# A helical minibinder for a polyketide cyclase/dehydrase

The target was a polyketide cyclase/dehydrase.

Target sequence: MAYTLAPTDESFLEAAPKRFQETFAIPRPAADVWAELTADNTLSWCRALGGQGATWTSPRPFGVGTTRKVKVLRGLLALDERYIVWEEGRRKAFVGVRSNLPLLKRVAEDYLVEPDGESACRFTWTVGVEPTAVGRPGSPLNAAIFASLFKDTRRHYGIG

Starting binder sequence: NFRDMAREIRAAAKAILAIANAVDSSLTRLYKSEKQEEIKALVDDLIEDVRDEERRRERDRDDRRRDRRRR

Backbone model:
Amino acid sequence: MAYTLAPTDESFLEAAPKRFQETFAIPRPAADVWAELTADNTLSWCRALGGQGATWTSPRPFGVGTTRKVKVLRGLLALDERYIVWEEGRRKAFVGVRSNLPLLKRVAEDYLVEPDGESACRFTWTVGVEPTAVGRPGSPLNAAIFASLFKDTRRHYGIG
Amino acid sequence: NFRDMAREIRAAAKAILAIANAVDSSLTRLYKSEKQEEIKALVDDLIEDVRDEERRRERDRDDRRRDRRRR
Repeated sequence: MAYTLAPTDESFLEAAPKRFQETFAIPRPAADVWAELTADNTLSWCRALGGQGATWTSPRPFGVGTTRKVKVLRGLLALDERYIVWEEGRRKAFVGVRSNLPLLKRVAEDYLVEPDGESACRFTWTVGVEPTAVGRPGSPLNAAIFASLFKDTRRHYGIG
Repeated sequence: NFRDMAREIRAAAKAILAIANAVDSSLTRLYKSEKQEEIKALVDDLIEDVRDEERRRERDRDDRRRDRRRR
């Protein structure tokens, strides 16, 4: 992939010019949701990611330094991701590192799973995005993609 | 409004496809093929997802207003 994104850390999730966030009250134990978020087929329920979801590109065990790739729009846009936060069973966050298109300057995502009793949890998905000047006209599509990811996650867990 | 939002999302998709074609000529085949119709259909689905999300958020705001009024 030809385009390297700007260096980014987790403070970007608060400072990003565009932020998308959803908290999902899921009637499943926190450990079950975490297992799905770290599974080989993670995010396979999201139509915008093409049925295969995100692809892990570094070996287990996962942690800080773990890498992942996503493809959206039938592979039109691809992003290499590196995890910079990993609290096993509870929280992980990545930054975007490379892309095939010069559309994004910075991107980061945070996945937080908090128990809500033995049989339920709250999953909070936070996204921060800063487009490049060239990518700014694509911003409404970025927003639409994240709306779709959140909707498909609600559908996947049967919450509405 | 939703018509303006749909127009903006479609314009954004067109802009991204133009950039992709300029960056990598192999993507021209995708842009001019039957996969172009698949991408258009996906964009239509994304637009509907945005509409559904806005409706959901309006319902949630309305419910919170009603809860405050019950005091």

All structures and binding outcomes described here were predicted computationally, and none was measured.

## The nonpolar faces of the two helices

The first mutant, carrying binder substitutions I39E, L42Q and V50I, was predicted to destabilize the complex strongly. In the parent sequence, meaning the best design so far, these helix 2 residues lay against target R74, L73 and A144, respectively. The mutant could not be placed reliably, so a cost from losing nonpolar surface at 39 and 42 was only an inference.

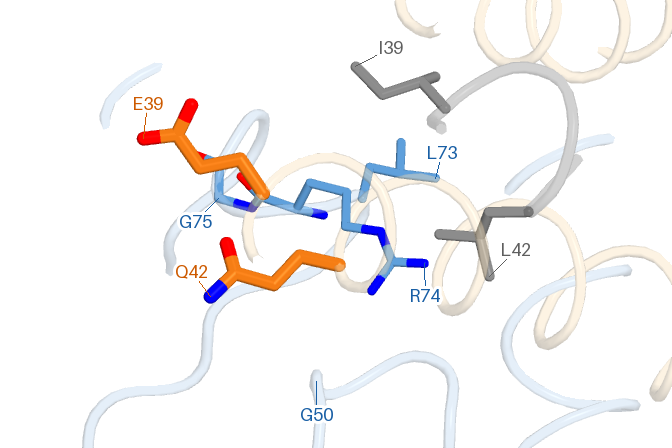
L42Q and I39E overlaid on the parent pose near target L73 and R74, with old side chains gray, new ones orange and target residues blue. Throughout, dashed lines are the polar contacts of just the one model drawn; a bond that most other predictions lack is treated as absent in the text.

I9F with L46H was computed to be highly unfavorable. Binder I9, on helix 1, had met target P140 and A144, while binder L46 met target A144 and I145. Rigid rings may have fitted this surface poorly, but no dependable model emerged.

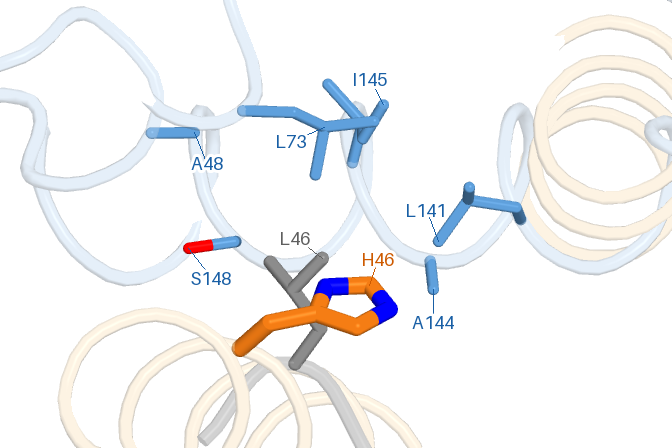
L46H overlaid on the parent pose near target L73, A144 and I145.

Combining L42F, D49M and V50I was computed to be about neutral, and the parent was retained. Binder F42 kept target L73 and added A48, and binder I50 stayed against target A144. Methionine at 49 gave up aspartate's salt bridges to target R47 and K151 but lay along both residues, so added packing may have offset the lost charge pairing.

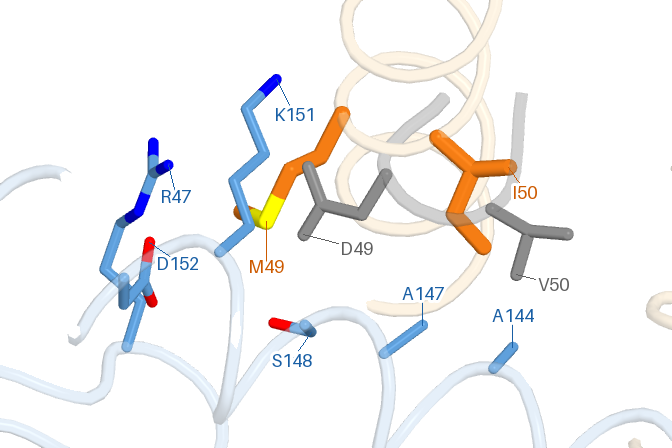
D49M and V50I beside target R47, A144, S148 and K151.

## The edges of the interface

A mutant with I19R, E38L and R56Y was predicted to destabilize the complex. Arginine at binder position 19 hydrogen-bonded to the backbone of target A133 and V134 but abandoned L103, and nearby binder contacts with target L101 disappeared, suggesting a poor exchange. Position 38 remained marginal, and binder Y56 lacked the former salt bridge to target E22.

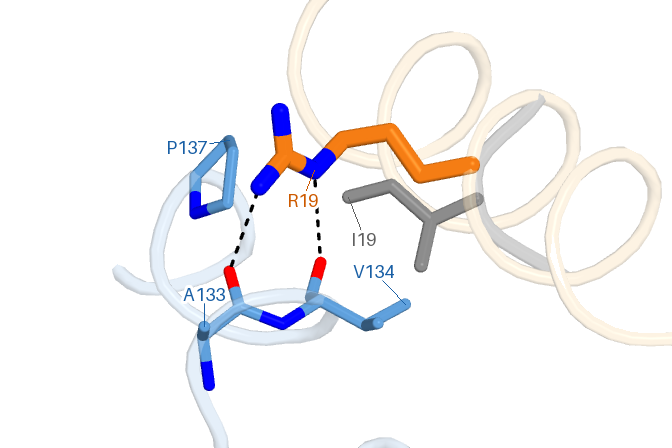
I19R near target A133, V134 and P137, with the parent binder overlaid on the new pose.

I19L, V23L and D45Y together were computed to be unfavorable. Binder L19 kept the same partners, but binder L23 lost target Y3 and L101, retaining only P102. Although binder Y45 reached target R47 and D152, the salt bridge from binder D49 to target R47 broke. Larger side chains may have disturbed an already close fit.

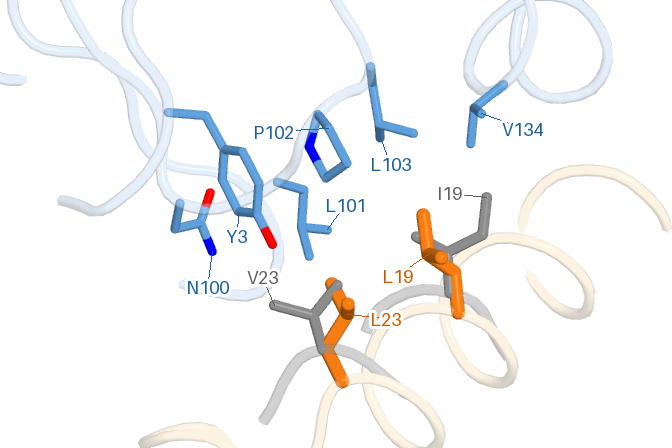
I19L and V23L beside target Y3, L101, P102, L103 and V134.

The pair A12G and I39A was also predicted to be unfavorable. Binder A12 had rested on target G138, P140 and L141, a patch that glycine only grazed, and alanine at 39 no longer reached target R74. Either truncation could have been responsible.

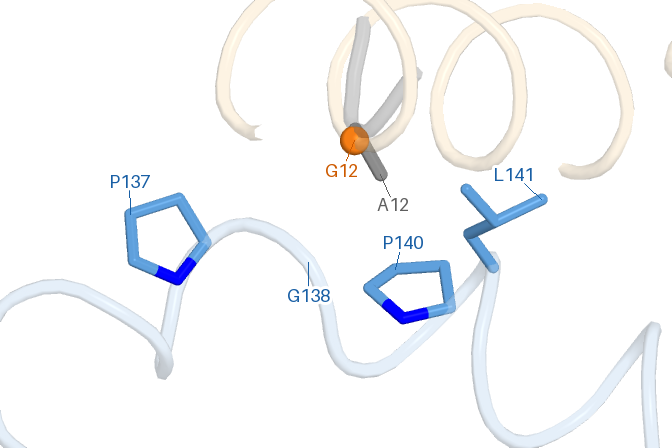
A12G opposite target P137, G138, P140 and L141.

## The centers of the helices and the charged rim

Introducing E8I and L46E was predicted to destabilize the complex severely. The binder adopted a different pose, with neither new residue in lasting contact. A carboxylate facing nonpolar target A144 and I145 would be costly to strip of water, making L46E the likelier cause, although binder position 8 also lost target P140.

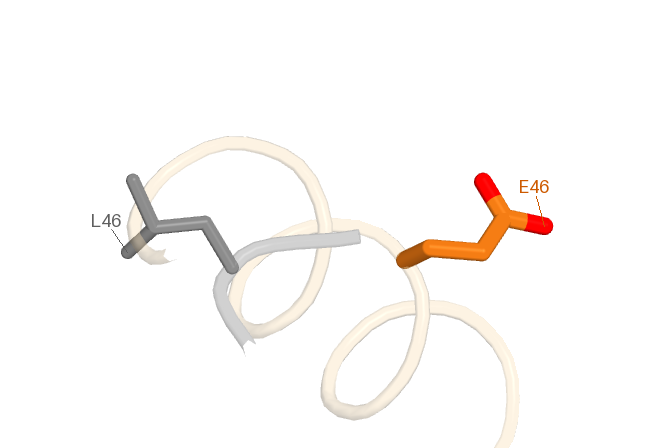
L46E with the parent binder overlaid on the new pose and no target residue close enough to draw.

I16V, E53Q and R56Y were computed to be favorable, and this mutant became the parent sequence. Binder V16 kept target L103 and L141 while exchanging G138 for L76. Glutamate at binder position 53 had paired with target R154 but sat near the like charge of E22, whereas glutamine hydrogen-bonded to both and touched A147. Tyrosine at 56 lay against target R154 without arginine's positive charge. Relief of these repulsions plausibly helped, though no substitution was tested alone.

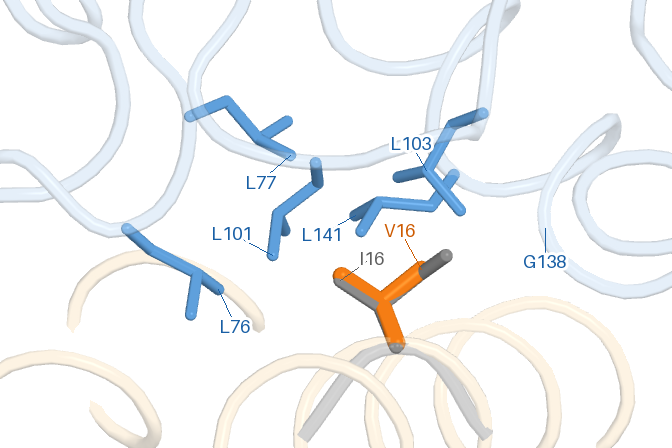
I16V among target L76, L103, G138 and L141.

Against this new parent, D49H with Y56D was predicted to be unfavorable. Binder H49 hydrogen-bonded to target D152 but forfeited the salt bridges to target R47 and K151. Binder D56 lost contact with target R154, so a complementary charge apparently did not replace the ring.

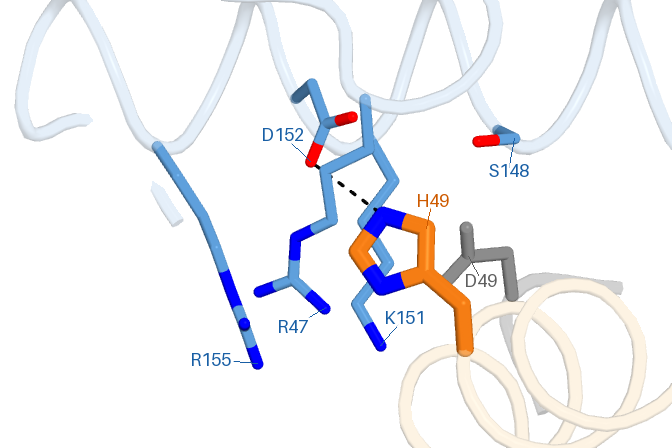
D49H beside target R47, S148, K151 and D152.

Destabilization was likewise predicted for D49Q with R57L. Binder Q49 hydrogen-bonded to target R47 and S148 but lost K151, and leucine at 57 could not reproduce arginine's hydrogen bond to the backbone of target Q21. Both losses may have mattered.

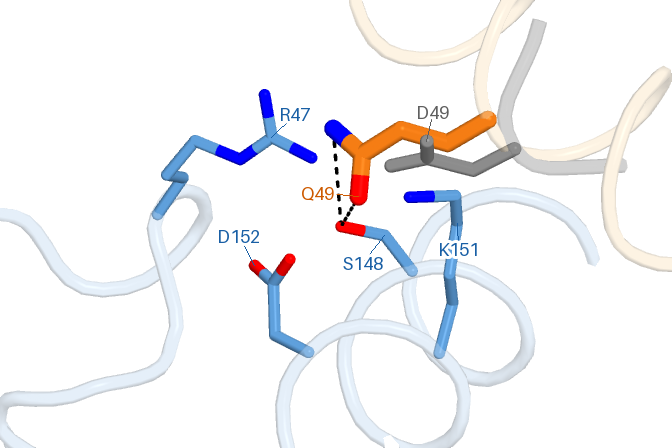
D49Q near target R47, S148 and K151.

## Helix 1 and the target surface around L141

The mutant bearing E8Q, A12I and Y56W was computed to be unfavorable. Each new residue kept its predecessor's partners, but binder A13 and V16 lost target L141, and binder I9 lost target A144. The bulkier residue at 12 may have propped helix 1 away from the surface.

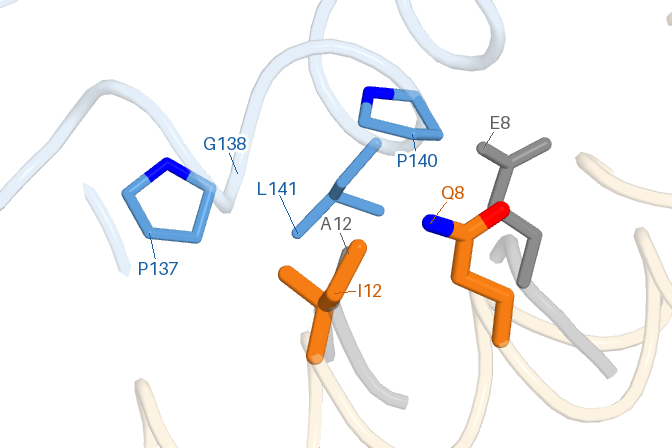
A12I and E8Q against target G138, P140 and L141.

A12E, A13V and D52P were predicted to destabilize the complex greatly. Binder E12 hydrogen-bonded to target S139 and the L141 backbone, and binder V13 still touched target L141, but binder V16 no longer did. Proline removed the salt bridge from position 52 to target K151 and, lacking a backbone amide hydrogen, probably strained helix 2.

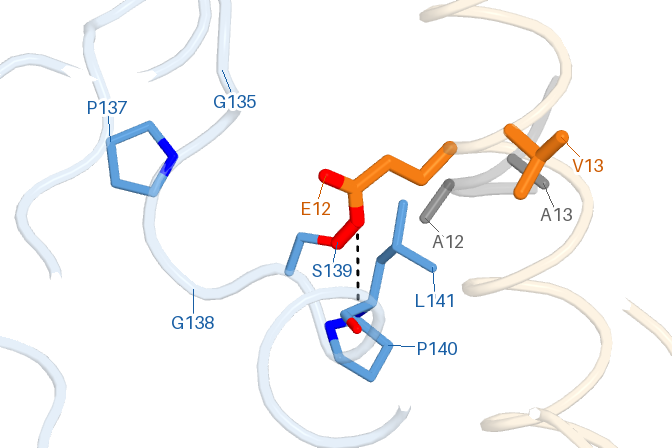
A12E and A13V near target S139, P140 and L141.

A strongly unfavorable result was computed for I9L, E38D and Y56I. Binder L9 kept its partners and added target L141. However, the shorter D38 lost the parent's salt bridge to target R74, binder I56 scarcely reached target R154, and binder Q53 lost its hydrogen bond to target E22. These losses on helix 2 offered the more plausible explanation.

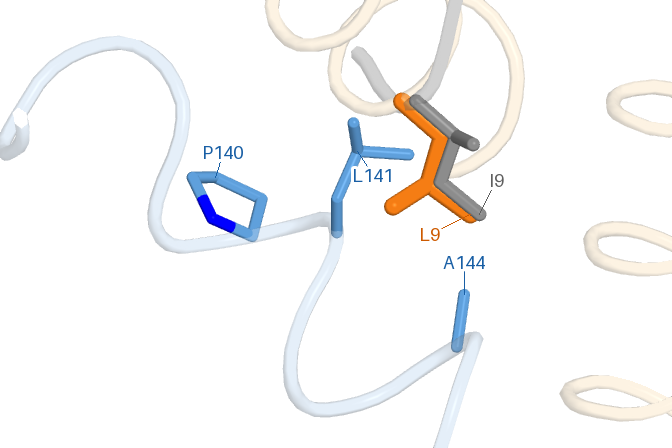
I9L against target P140, L141 and A144.

## Contacts with the target's leucines and basic residues

A20P with D49L was predicted to be highly destabilizing. Binder A20 had touched target L101, and binder D49 had bridged target R47 and K151. The mutant's placement was uncertain, but since nonpolar methionine had been tolerated at 49 in an earlier combination, a proline inside helix 1 was the stronger suspect.

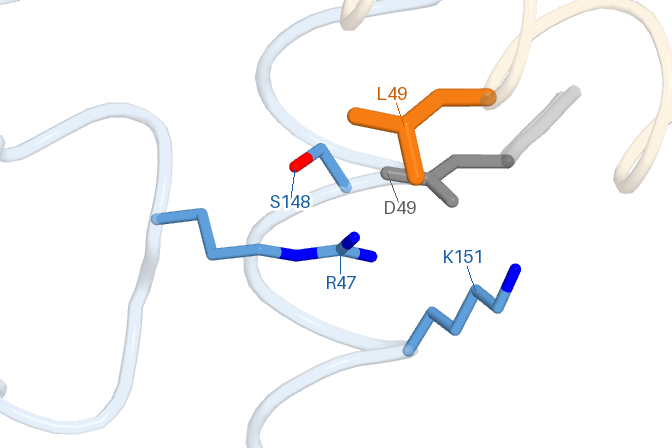
D49L near target R47, S148 and K151.

Together, A13V, L46V and Y56L were computed to be unfavorable. Binder V13 kept target L141, but the shorter V46 lost target L73 and I145, touching A144 and S148. Binder L56 made no persistent contact. Reduced reach at 46 and 56 may have loosened helix 2.

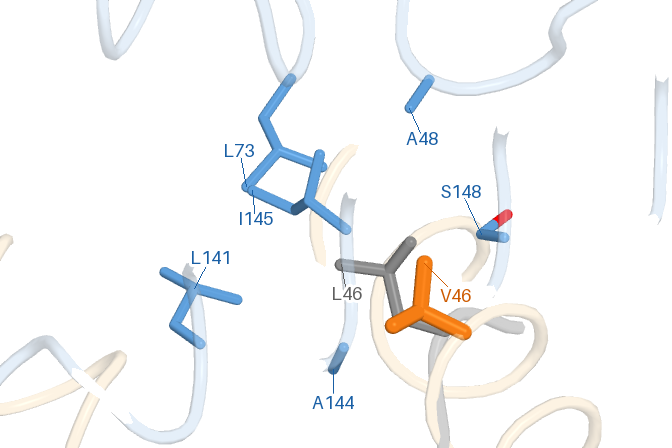
L46V near target L73, A144, I145 and S148.

The set V16L, L17I and Y56M was predicted to destabilize the complex. Binder L16 lost target L76, while binder I17 retained it. Binder M56 only brushed target R154, and the hydrogen bond from binder Q53 to target E22 vanished again, suggesting that a ring at 56 supported this region better than a flexible chain.

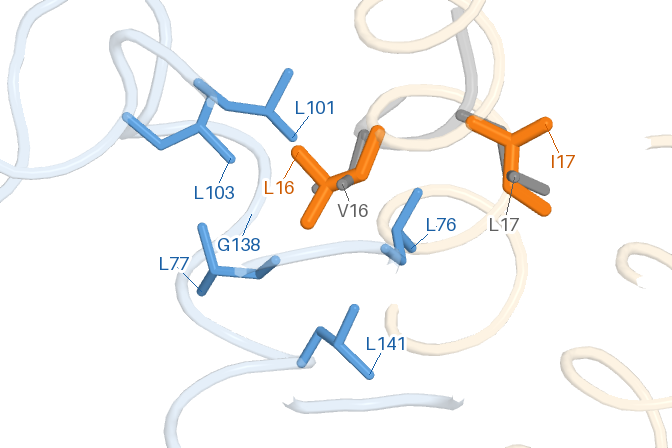
V16L and L17I beside target L76, L103 and L141.

## The binder loop and the flanking helices

T28G and L30S were predicted to stabilize the complex and were carried into the parent sequence. Neither loop position engaged the target consistently before or after, and binder L17 lost target L76, so the contacts did not explain the gain. The smaller residues may have eased the turn between the helices.

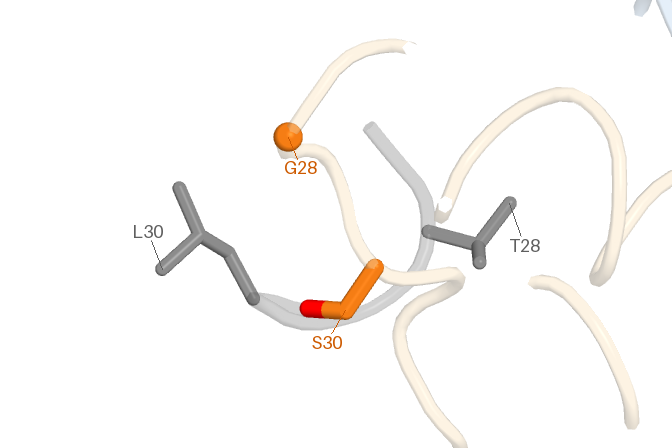
L30S and T28G with the parent binder overlaid on the new pose and no target residue close enough to draw.

A12G, D24A and L42E were computed to be favorable and were also kept. Leucine at binder position 42 had lain against target L73 and R74, whereas glutamate formed a salt bridge with R74. Position 24 made no steady contact in either form. Glycine again only skimmed the target, while binder I9 gained target L141 and binder L17 and A20 gained target L76, although binder A13, V16 and L46 lost some packing. Because A12G had also appeared in an unfavorable mutant, the new salt bridge was an attractive but unproven explanation.

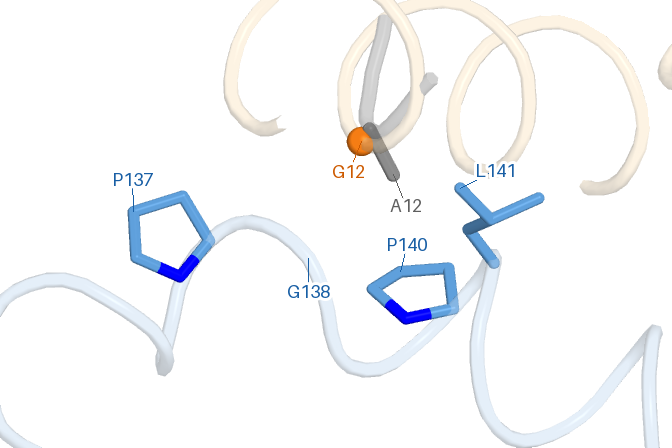
A12G near target P137, G138, P140 and L141.

## The complex as a whole

This last mutant was the best design overall, with a confidently modelled interface and a predicted stability far above that of the starting binder. It carried A12G, I16V, D24A, T28G, L30S, L42E, E53Q and R56Y.

Final binder sequence: NFRDMAREIRAGAKAVLAIANAVASSLGRSYKSEKQEEIKAEVDDLIEDVRDQERYRERDRDDRRRDRRRR

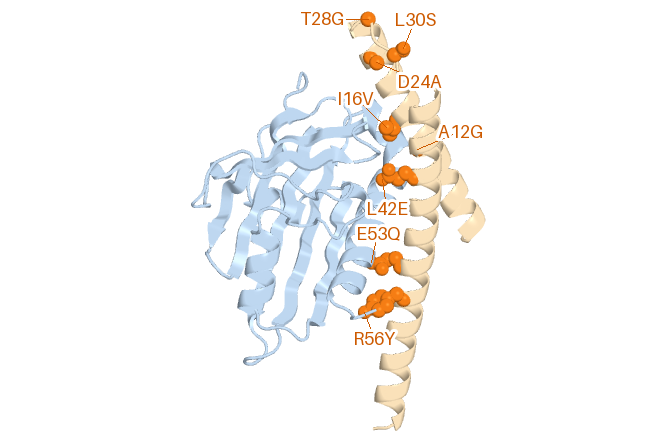
The final complex, with the target pale blue, the binder pale orange and side chains that differ from the start as orange spheres.

## What the target asks of a binder

Because substitutions were always tested in groups, individual preferences remained inferences. The predictions favored a compact nonpolar face on helix 1, with binder I9, V16, L17, I19, A20 and V23 covering target L76, L101 to L103, V134, P140, L141 and A144, and with alanine or glycine at 12. On helix 2, they favored aliphatic residues at binder positions 39, 46 and 50, facing target L73, L76, A144 and I145.

Around this core, they favored binder glutamates at 38 and 42 for target R74, and aspartates at 49 and 52 for target K151, with 49 also reaching target R47. Where target E22 and R154 presented opposite charges together, the preferred binder arrangement was neutral Q53, aromatic Y56 and R57 paired with target E22. Small residues were favored in the loop at 28 and 30.

The predictions argued against prolines within the helices, polar or shortened side chains at 46, bulk at 12, arginine at 19, small or charged residues at 39, and removal of the tyrosine at 56.